Biochemist: The target is an ester cyclase from the PVC group of bacteria, possibly a single domain of it: MSEANKALVRRYYAEAMGDLSGIGQLVTNTFVDHHMPPDLPPGPEGVRRFFKDVLGGIFSGLKIEIEFMLAEGDKVDCHFVVTVKHIGDFGDIKARGNVIHLPAISTFRIENGKLAEAWEIYDKDSLLQQMRA

The starting nanobody is: QVQLVESGGGLVQAGASLRLSCAASGSINDDIGLEMGWYRQAPGKQRELVAAIRSSNGRTNYADSVKGRFTISRDRAKNMVYLQMNSLKPEDTAVYYCNFLLELKGLYADSWGQGTQVTVSS

The two are predicted to dock like this:
């Protein structure tokens, strides 16, 4: 079970770096990521809008490199590094084409072979500093 | 990416009404717009909040000086925010700015329009 749950998280991030056409097979219809904008719909549609529209409006070239994962019960912790290029203005924070490298940790809860819930921690000050550099 | 364009300002007599419009453009404004509002700045004064509306629940907040006279509203389908200004007074004379407060993954930023002049003569 823990290897299957880790494989599910790997596929999720592979879809995030791609066209998200397979995301409906990976997340439940009620999937919630607590760090996505709250006005996004739950489930696959929210995930597609987040990566394609929200992040894609500000960043390009999304690369996610998993460093390691830990699995216990219905949870997977994933340590990864995000690489993006800042190409879109975020309000008064203007894009200058900076390449951003951002370590992050996500935790996923698995339910019936699909991702049901997610949490994330990352260094917001580092992200902001790199966007402004 | 989010651009805000105000319209509807002008010169009017005291007691008149005006309706300001703010058109928002950009692919993500509905998804990350936490709060929209109108601010104003008179010559020699600090920019001040006039009215705000929360995206998630439609709750509104008004400066005391405009309560009962001004109404903020939003049309999500058209990406528009409006300020209906009734019973205008000379002290309402200012440049009015549209504002979107944006939130993404705990980061906050403001988007501002260029402003529209409202002048109320006595």
């Amino acid at each position: 079970m823990s290897e299957a749950n880790k494989a599910l998280v790997r596929r999720y991030y592979a879809e995030a770096m791609g066209d998200l056409s397979g995301i409906g097979q990976l997340v439940t219809n009620t999937f919630v990521d607590h760090h996505m904008p709250p006005d996004l719909p739950p489930g696959p549609e929210g995930v597609r809008r987040f990566f394609k529209d929200v992040l894609g409006g500000i960043f390009s070239g999304l690369k996610i490199e998993i460093e390691f994962m830990l699995a216990e019960g219905d949870k997977v912790d994933c340590h990864f590094v995000v690489t993006v290029k800042h190409i879109g203005d975020f309000g008064d924070i203007k894009a200058r084409g900076n390449v951003i490298h951002l370590p992050a940790i996500s935790t996923f809860r698995i339910e019936n072979g699909k991702l049901a819930e997610a949490w994330e921690i990352y260094d917001k000050d580092s992200l902001l500093q790199q966007m402004r550099a | 990416q989010v651009q805000l364009v105000e319209s509807g300002g002008g010169l009017v007599q005291a007691g008149a009404s005006l309706r300001l419009s703010c058109a928002a453009s950009g692919s993500i404004n509905d998804d990350i717009g936490l709060e929209m509002g109108w601010y104003r700045q008179a010559p020699g004064k600090q920019r001040e909040l006039v009215a705000a509306i929360r995206s998630s629940n439609g709750r509104t907040n008004y400066a005391d000086s405009v309560k009962g006279r001004f109404t903020i509203s939003r049309d999500r389908a058209k990406n528009m925010v409006y300020l209906q200004m009734n019973s205008l007074k000379p002290e309402d004379t200012a440049v009015y700015y549209c504002n979107f407060l944006l939130e993404l993954k705990g980061l906050y930023a403001d988007s501002w329009g260029q402003g529209t002049q409202v002048t109320v003569s006595s």

Structural biologist: Every structure and binding effect here is predicted by computation, and none is measured in a laboratory.

Biochemist: Numbering each chain sequentially, what happens with the nanobody edits serine 27 to tyrosine in CDR1 and leucine 107 to phenylalanine in CDR3?

Structural biologist: Ser27 has no lasting contact, while Leu107 rests against target Phe90, Lys124, Leu127 and Leu128. The variant ranks far lower than the starting design, our baseline, and cannot be docked reliably. A rigid ring may not fit at 107, though either edit could be responsible.

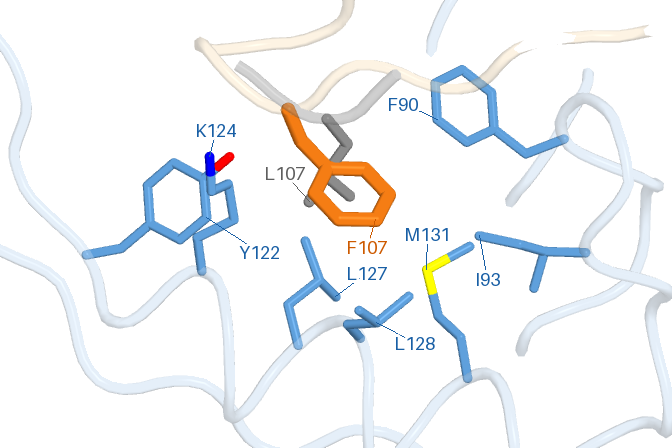
Leucine 107 to phenylalanine near target Phe90, Lys124, Leu127 and Leu128, with the old side chain gray, the new one orange and target residues blue. Each close-up shows one of several predicted models, with close polar atoms joined by dashes; only those that persist from model to model count as bonds in the text.

Biochemist: What about isoleucine 32 to arginine, in CDR1?

Structural biologist: Ile32 lies against target Phe90. This ranks lower, with no dependable binding arrangement. A long, charged side chain is probably a poor partner for that hydrophobic ring.

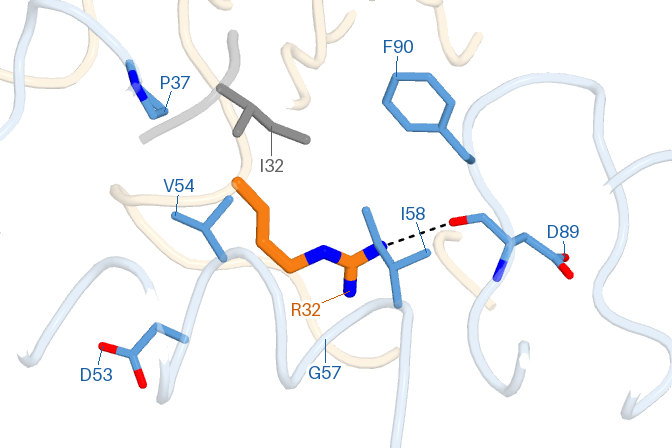
Isoleucine 32 to arginine, with target Pro37, Val54, Ile58 and Phe90.

Biochemist: And leucine 102 to valine, in CDR3?

Structural biologist: Leu102 also touches target Phe90. The variant ranks about level, so the baseline stays. Valine still reaches the ring, suggesting that a slightly shorter branched side chain suffices.

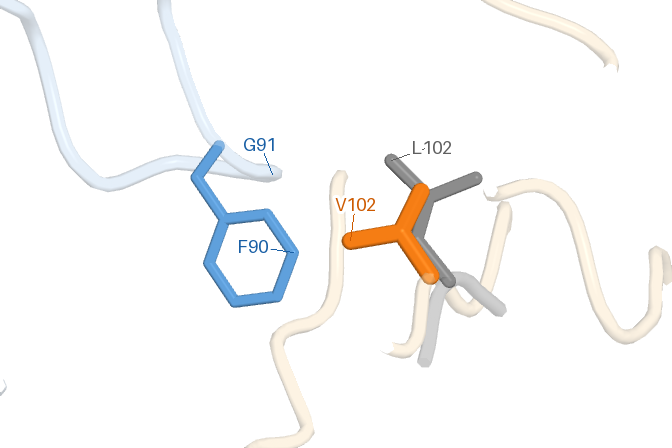
Leucine 102 to valine beside target Phe90 and Gly91.

Biochemist: Suppose we combine leucine 34 to lysine with lysine 105 to methionine.

Structural biologist: Leu34, in CDR1, makes no steady contact. Lys105, in CDR3, meets target Phe50 and Tyr122, forms a salt bridge with Glu120 and has a backbone hydrogen bond to Tyr122. The variant ranks higher and becomes the baseline.

The nanobody shifts, and its Asp31 loses a salt bridge to target Arg49. Lys34 stays off the interface. Met105 keeps the backbone bond and nestles among target His35, Met36, Phe50, Glu120 and Tyr122. An uncharged, flexible chain may suit these largely aromatic and hydrophobic neighbors, but the edits cannot be credited separately.

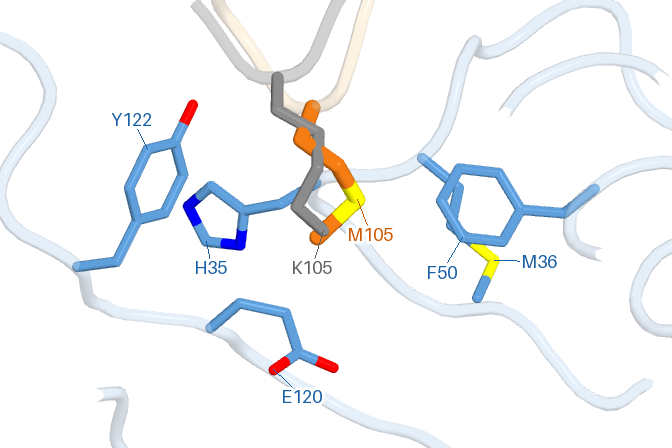
Lysine 105 to methionine among target His35, Met36, Phe50, Glu120 and Tyr122.

Biochemist: How does aspartate 31 to tyrosine fare alongside leucine 107 to isoleucine?

Structural biologist: Asp31, in CDR1, now only grazes target Asp39, and Leu107 still sits against target Phe90, Lys124, Leu127 and Leu128. This ranks higher, and both edits carry forward.

The pose moves again. Ile107 keeps the same partners, while Tyr31 spreads over target Pro37, Asp39, Leu40 and Val54 and hydrogen-bonds to Arg49. A ring with a polar tip plausibly suits that mixed surface, although the isoleucine may contribute too.

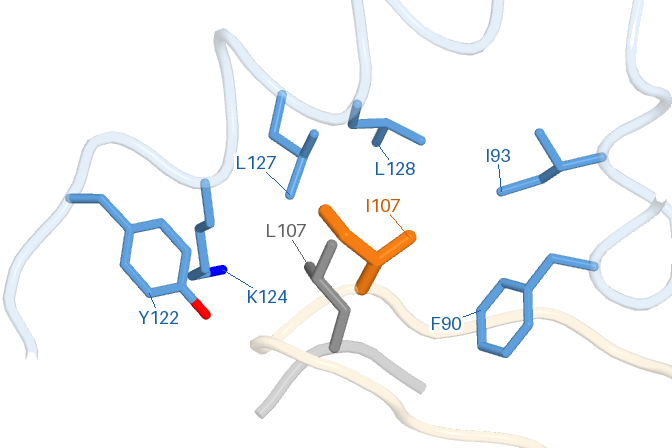
Leucine 107 to isoleucine against target Phe90, Lys124, Leu127 and Leu128.

Biochemist: What of glycine 106 to glutamate with isoleucine 107 to glycine?

Structural biologist: Gly106 brushes target Tyr122 and Lys124, and Ile107 fills the space by target Phe90, Leu127 and Leu128. The pair ranks far lower, and no convincing pose emerges. Removing the side chain at 107 presumably sacrifices hydrophobic packing, while glutamate could crowd the loop.

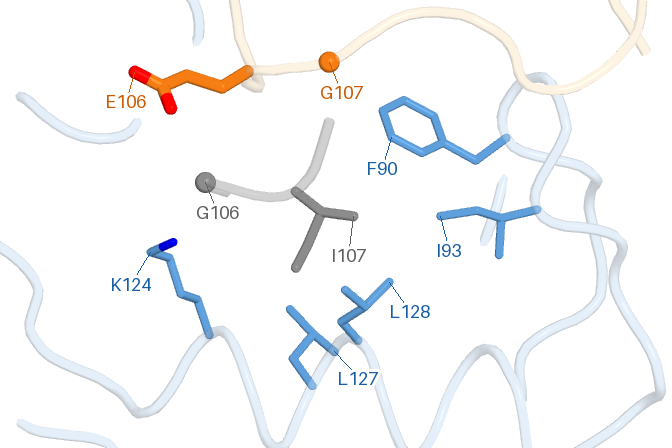
Isoleucine 107 to glycine and glycine 106 to glutamate, overlaid on the earlier pose near target Phe90, Lys124, Leu127 and Leu128.

Biochemist: And glycine 33 to leucine, in CDR1?

Structural biologist: Gly33 has no consistent contact with the target. The variant ranks higher and is the new baseline. Leu33 makes no steady contact either, though nearby Tyr31 now packs against target Arg49. Replacing a flexible glycine may steady the loop, but the contacts alone don't establish that.

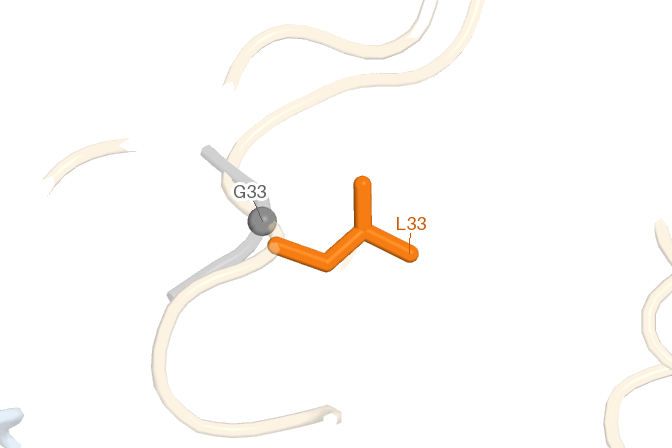
Glycine 33 to leucine, with no target residue close enough to draw.

Biochemist: What does aspartate 110 to lysine do, in CDR3?

Structural biologist: Asp110 is hydrogen-bonded to target Asp92, backbone to backbone. Despite offering an opposite charge, the variant ranks lower. The backbone link survives, but no salt bridge forms, and the nanobody's Tyr31 leaves target Pro37, Asp39 and Leu40. That distant loss may be the cost.

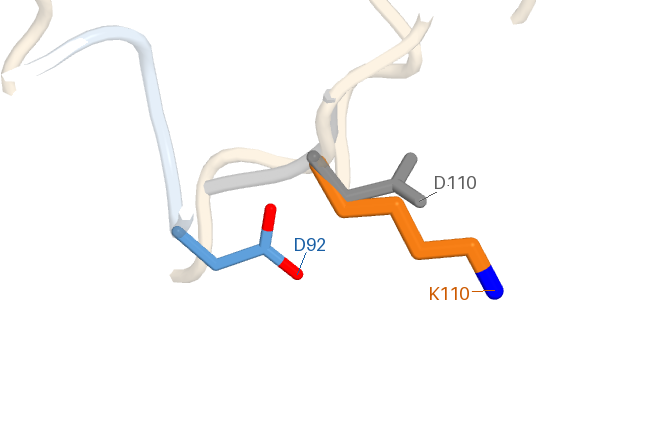
Aspartate 110 to lysine next to target Asp92.

Biochemist: And next door, serine 111 to arginine?

Structural biologist: Ser111 only skims target Gly91. This ranks lower. Arginine skims the same residue and finds no new partner, so the contacts leave the drop unexplained.

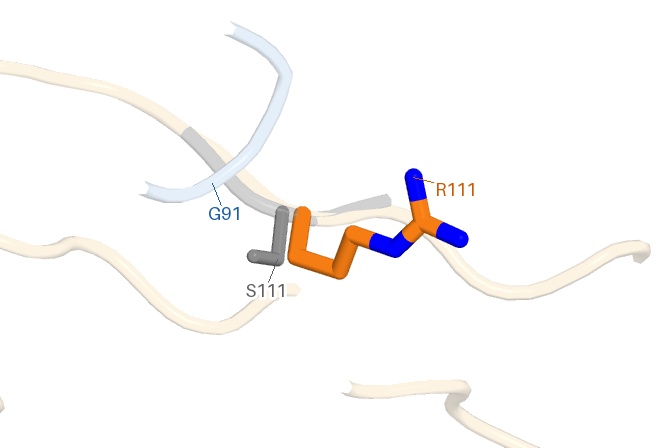
Serine 111 to arginine near target Gly91.

Biochemist: How about glutamate 103 to tyrosine, in CDR3?

Structural biologist: Glu103 has only a glancing contact with target Phe90. The ranking is essentially unchanged, and the baseline keeps glutamate. Tyrosine is just as peripheral, which probably explains why its ring adds little.

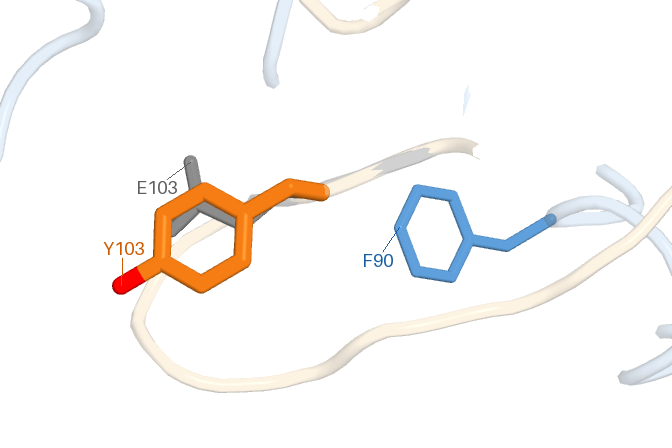
Glutamate 103 to tyrosine near target Phe90.

Biochemist: What happens with leucine 102 to alanine?

Structural biologist: Leu102 leans on target Phe90. The variant ranks lower. Alanine still touches the ring, but the nanobody's Leu104 loses target Val54, and its Tyr31 no longer packs against target Arg49. Since valine is tolerated in the starting design, the position seems to need some bulk, with a lone methyl being too little.

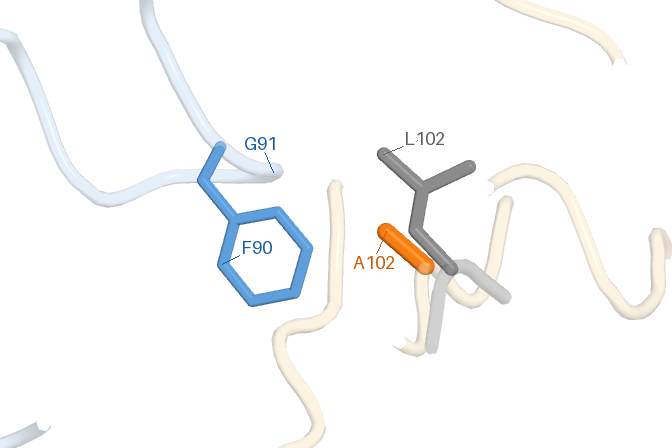
Leucine 102 to alanine beside target Phe90 and Gly91.

Biochemist: Consider glutamate 103 to glycine together with isoleucine 107 to proline.

Structural biologist: Glu103 is at the edge of target Phe90, while Ile107 contacts that ring and the target helix carrying Lys124, Leu127 and Leu128. This ranks far lower, with no trustworthy placement on the target. Glycine loosens a backbone and proline constrains it, so either could distort CDR3.

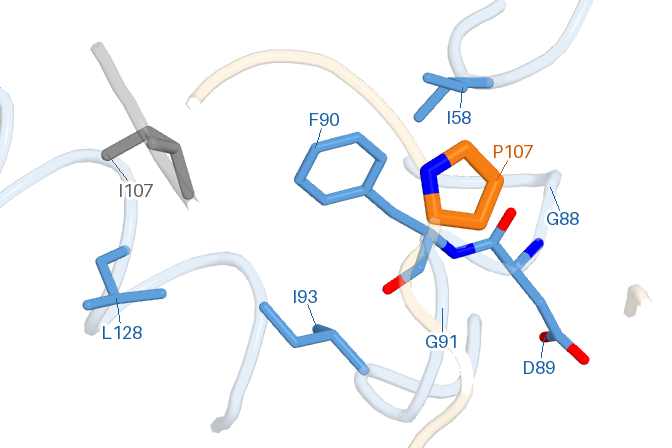
Isoleucine 107 to proline, overlaid on the earlier pose near target Phe90, Ile93 and Leu128.

Biochemist: And leucine 104 to tyrosine, in CDR3?

Structural biologist: Leu104 bridges target Val54 and Phe90. The variant ranks far lower. Tyrosine keeps both and reaches target Ile58 and Phe59, while the nanobody's Ile107 loses target Lys124. The larger ring may displace the loop or bury its hydroxyl without a partner; touching more of the target need not mean fitting better.

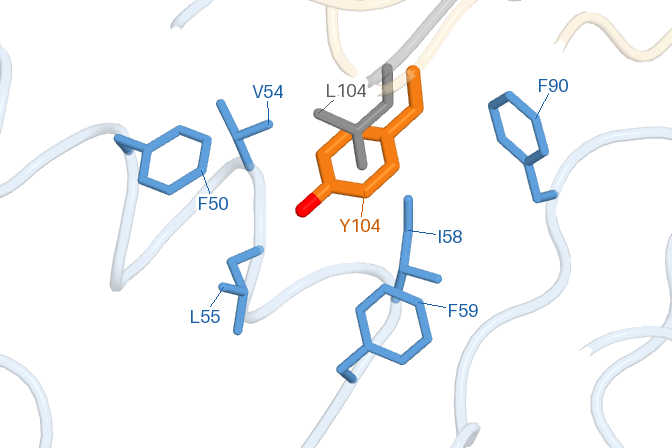
Leucine 104 to tyrosine among target Val54, Ile58, Phe59 and Phe90.

Biochemist: What about tyrosine 31 to isoleucine with leucine 104 to glutamine?

Structural biologist: Tyr31 covers target Pro37, Asp39, Leu40, Arg49 and Val54, with a hydrogen bond to Arg49, and Leu104 spans target Val54 and Phe90. Together the edits rank far lower. Both new residues touch only target Phe90, and the nanobody's Met105 stops packing on target Tyr122. Losing the ring and putting a polar amide in a hydrophobic spot could each contribute.

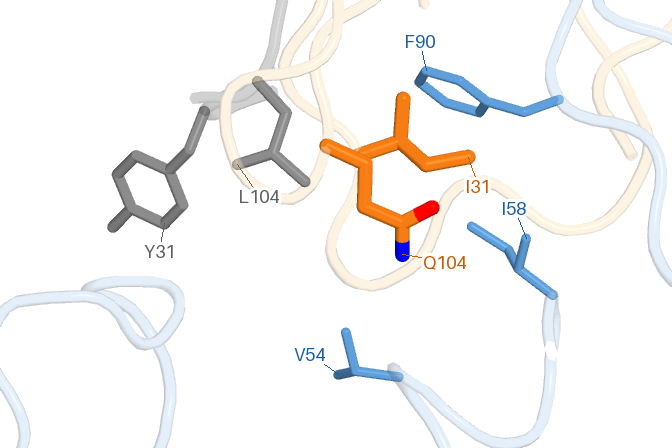
Tyrosine 31 to isoleucine and leucine 104 to glutamine, with the old binder overlaid on the new pose near target Val54, Ile58 and Phe90.

Biochemist: And tyrosine 31 to arginine alone?

Structural biologist: Tyr31's patch includes both acidic Asp39 and basic Arg49 of the target. The variant ranks lower. Arginine keeps target Leu40 and Val54 and gains a salt bridge and a hydrogen bond with Asp39, but it loses Pro37 and brings positive charge close to Arg49. Repulsion and lost ring packing probably outweigh the gains.

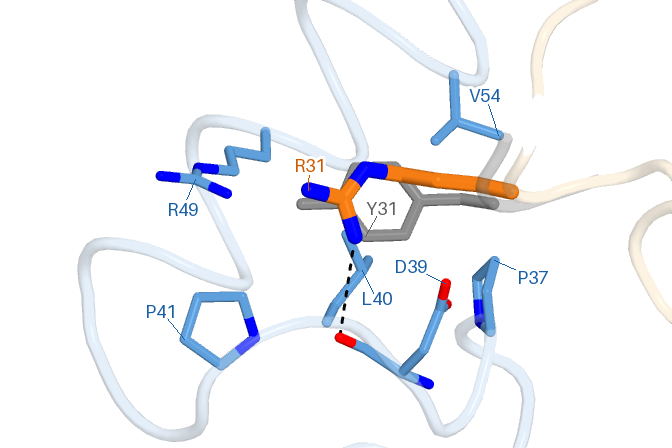
Tyrosine 31 to arginine among target Pro37, Asp39, Leu40, Arg49 and Val54.

Biochemist: How does tyrosine 31 to lysine do with glycine 106 to leucine?

Structural biologist: Tyr31 lies across that same patch, and Gly106 lightly touches target Tyr122 and Lys124. This ranks far lower. Lys31 retains target Leu40 and Val54 but sits near the like charge of Arg49, with no salt bridge to compensate. Leu106 meets target His35 and may reshape CDR3, so the cause could lie in either loop.

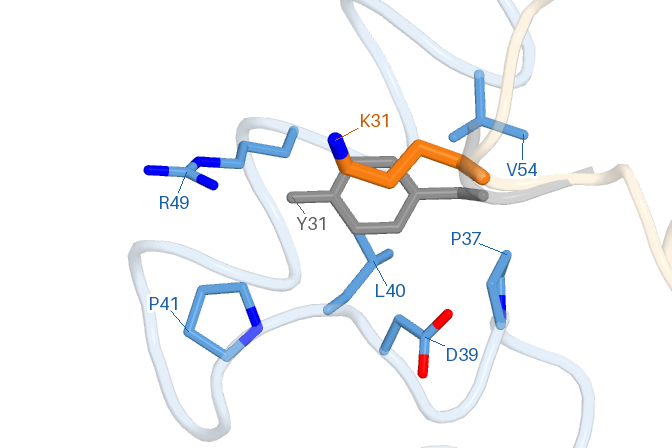
Tyrosine 31 to lysine near target Asp39, Leu40, Arg49 and Val54.

Biochemist: And tyrosine 31 to methionine with glutamate 103 to tryptophan?

Structural biologist: Tyr31 supplies ring packing and the bond to target Arg49, whereas Glu103 hardly reaches target Phe90. The combination ranks far lower. Met31 touches target Leu40, Arg49 and Val54, but loses Pro37, Asp39 and the hydrogen bond. Trp103 finds target Met36 and Pro37, while the nanobody's Leu104 slips off target Val54. Reduced coverage at 31 or added bulk at 103 might explain it.

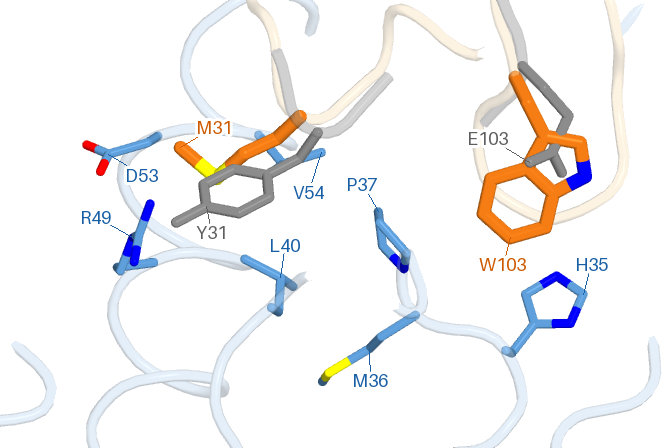
Tyrosine 31 to methionine and glutamate 103 to tryptophan, with target Met36, Pro37, Leu40, Arg49 and Val54.

Biochemist: What about tyrosine 31 to histidine with leucine 102 to lysine?

Structural biologist: Tyr31 reaches from target Pro37 to Arg49, and Leu102 rests on target Phe90. The variant ranks far lower. Histidine preserves much of the packing and hydrogen-bonds to target Asp39, but misses Arg49. Lys102 still touches target Phe90, bringing charge to a hydrophobic surface. Either change may account for the fall.

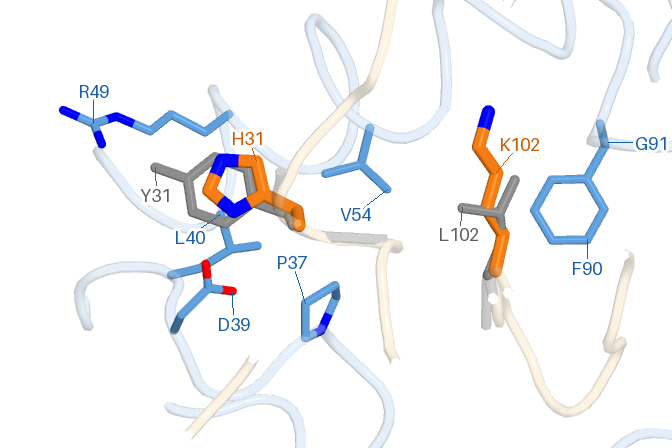
Tyrosine 31 to histidine and leucine 102 to lysine, with target Asp39, Leu40, Arg49 and Phe90.

Biochemist: Which design comes out best overall?

Structural biologist: The one carrying Tyr31, Leu33, Lys34, Met105 and Ile107. It ranks far higher than the start, with moderate confidence in its predicted interface: QVQLVESGGGLVQAGASLRLSCAASGSINDYILKEMGWYRQAPGKQRELVAAIRSSNGRTNYADSVKGRFTISRDRAKNMVYLQMNSLKPEDTAVYYCNFLLELMGIYADSWGQGTQVTVSS

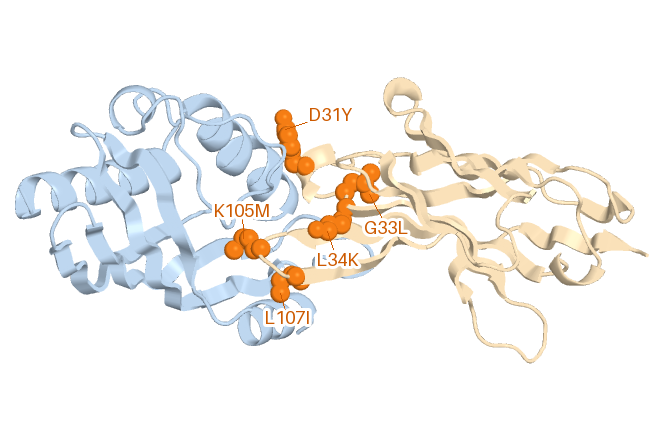
The final complex, with the target pale blue, the nanobody pale orange and side chains that differ from the start as orange spheres.

Biochemist: So what does this target want from a binder?

Structural biologist: The predictions favor hydrophobic side chains around target Phe90, supplied by the nanobody's Ile32, Leu102, Leu104, Ile107 and Ala109. Size matters: leucine or valine serves at 102, leucine at 104, and isoleucine or leucine at 107, which also meets target Lys124, Leu127 and Leu128.

They favor tyrosine at 31, covering target Pro37, Leu40 and Val54 while hydrogen-bonding to Arg49. Met105 packs against target Tyr122, and backbone bonds link 105 to that tyrosine and 110 to target Asp92. Leucine is preferred over glycine at 33, apparently indirectly.

They disfavor positive charge at 31, 32, 110 and 111, alanine at 102 and tyrosine at 104. Replacing Gly106, or putting phenylalanine, glycine or proline at 107, also looks risky, though that evidence comes only from paired edits.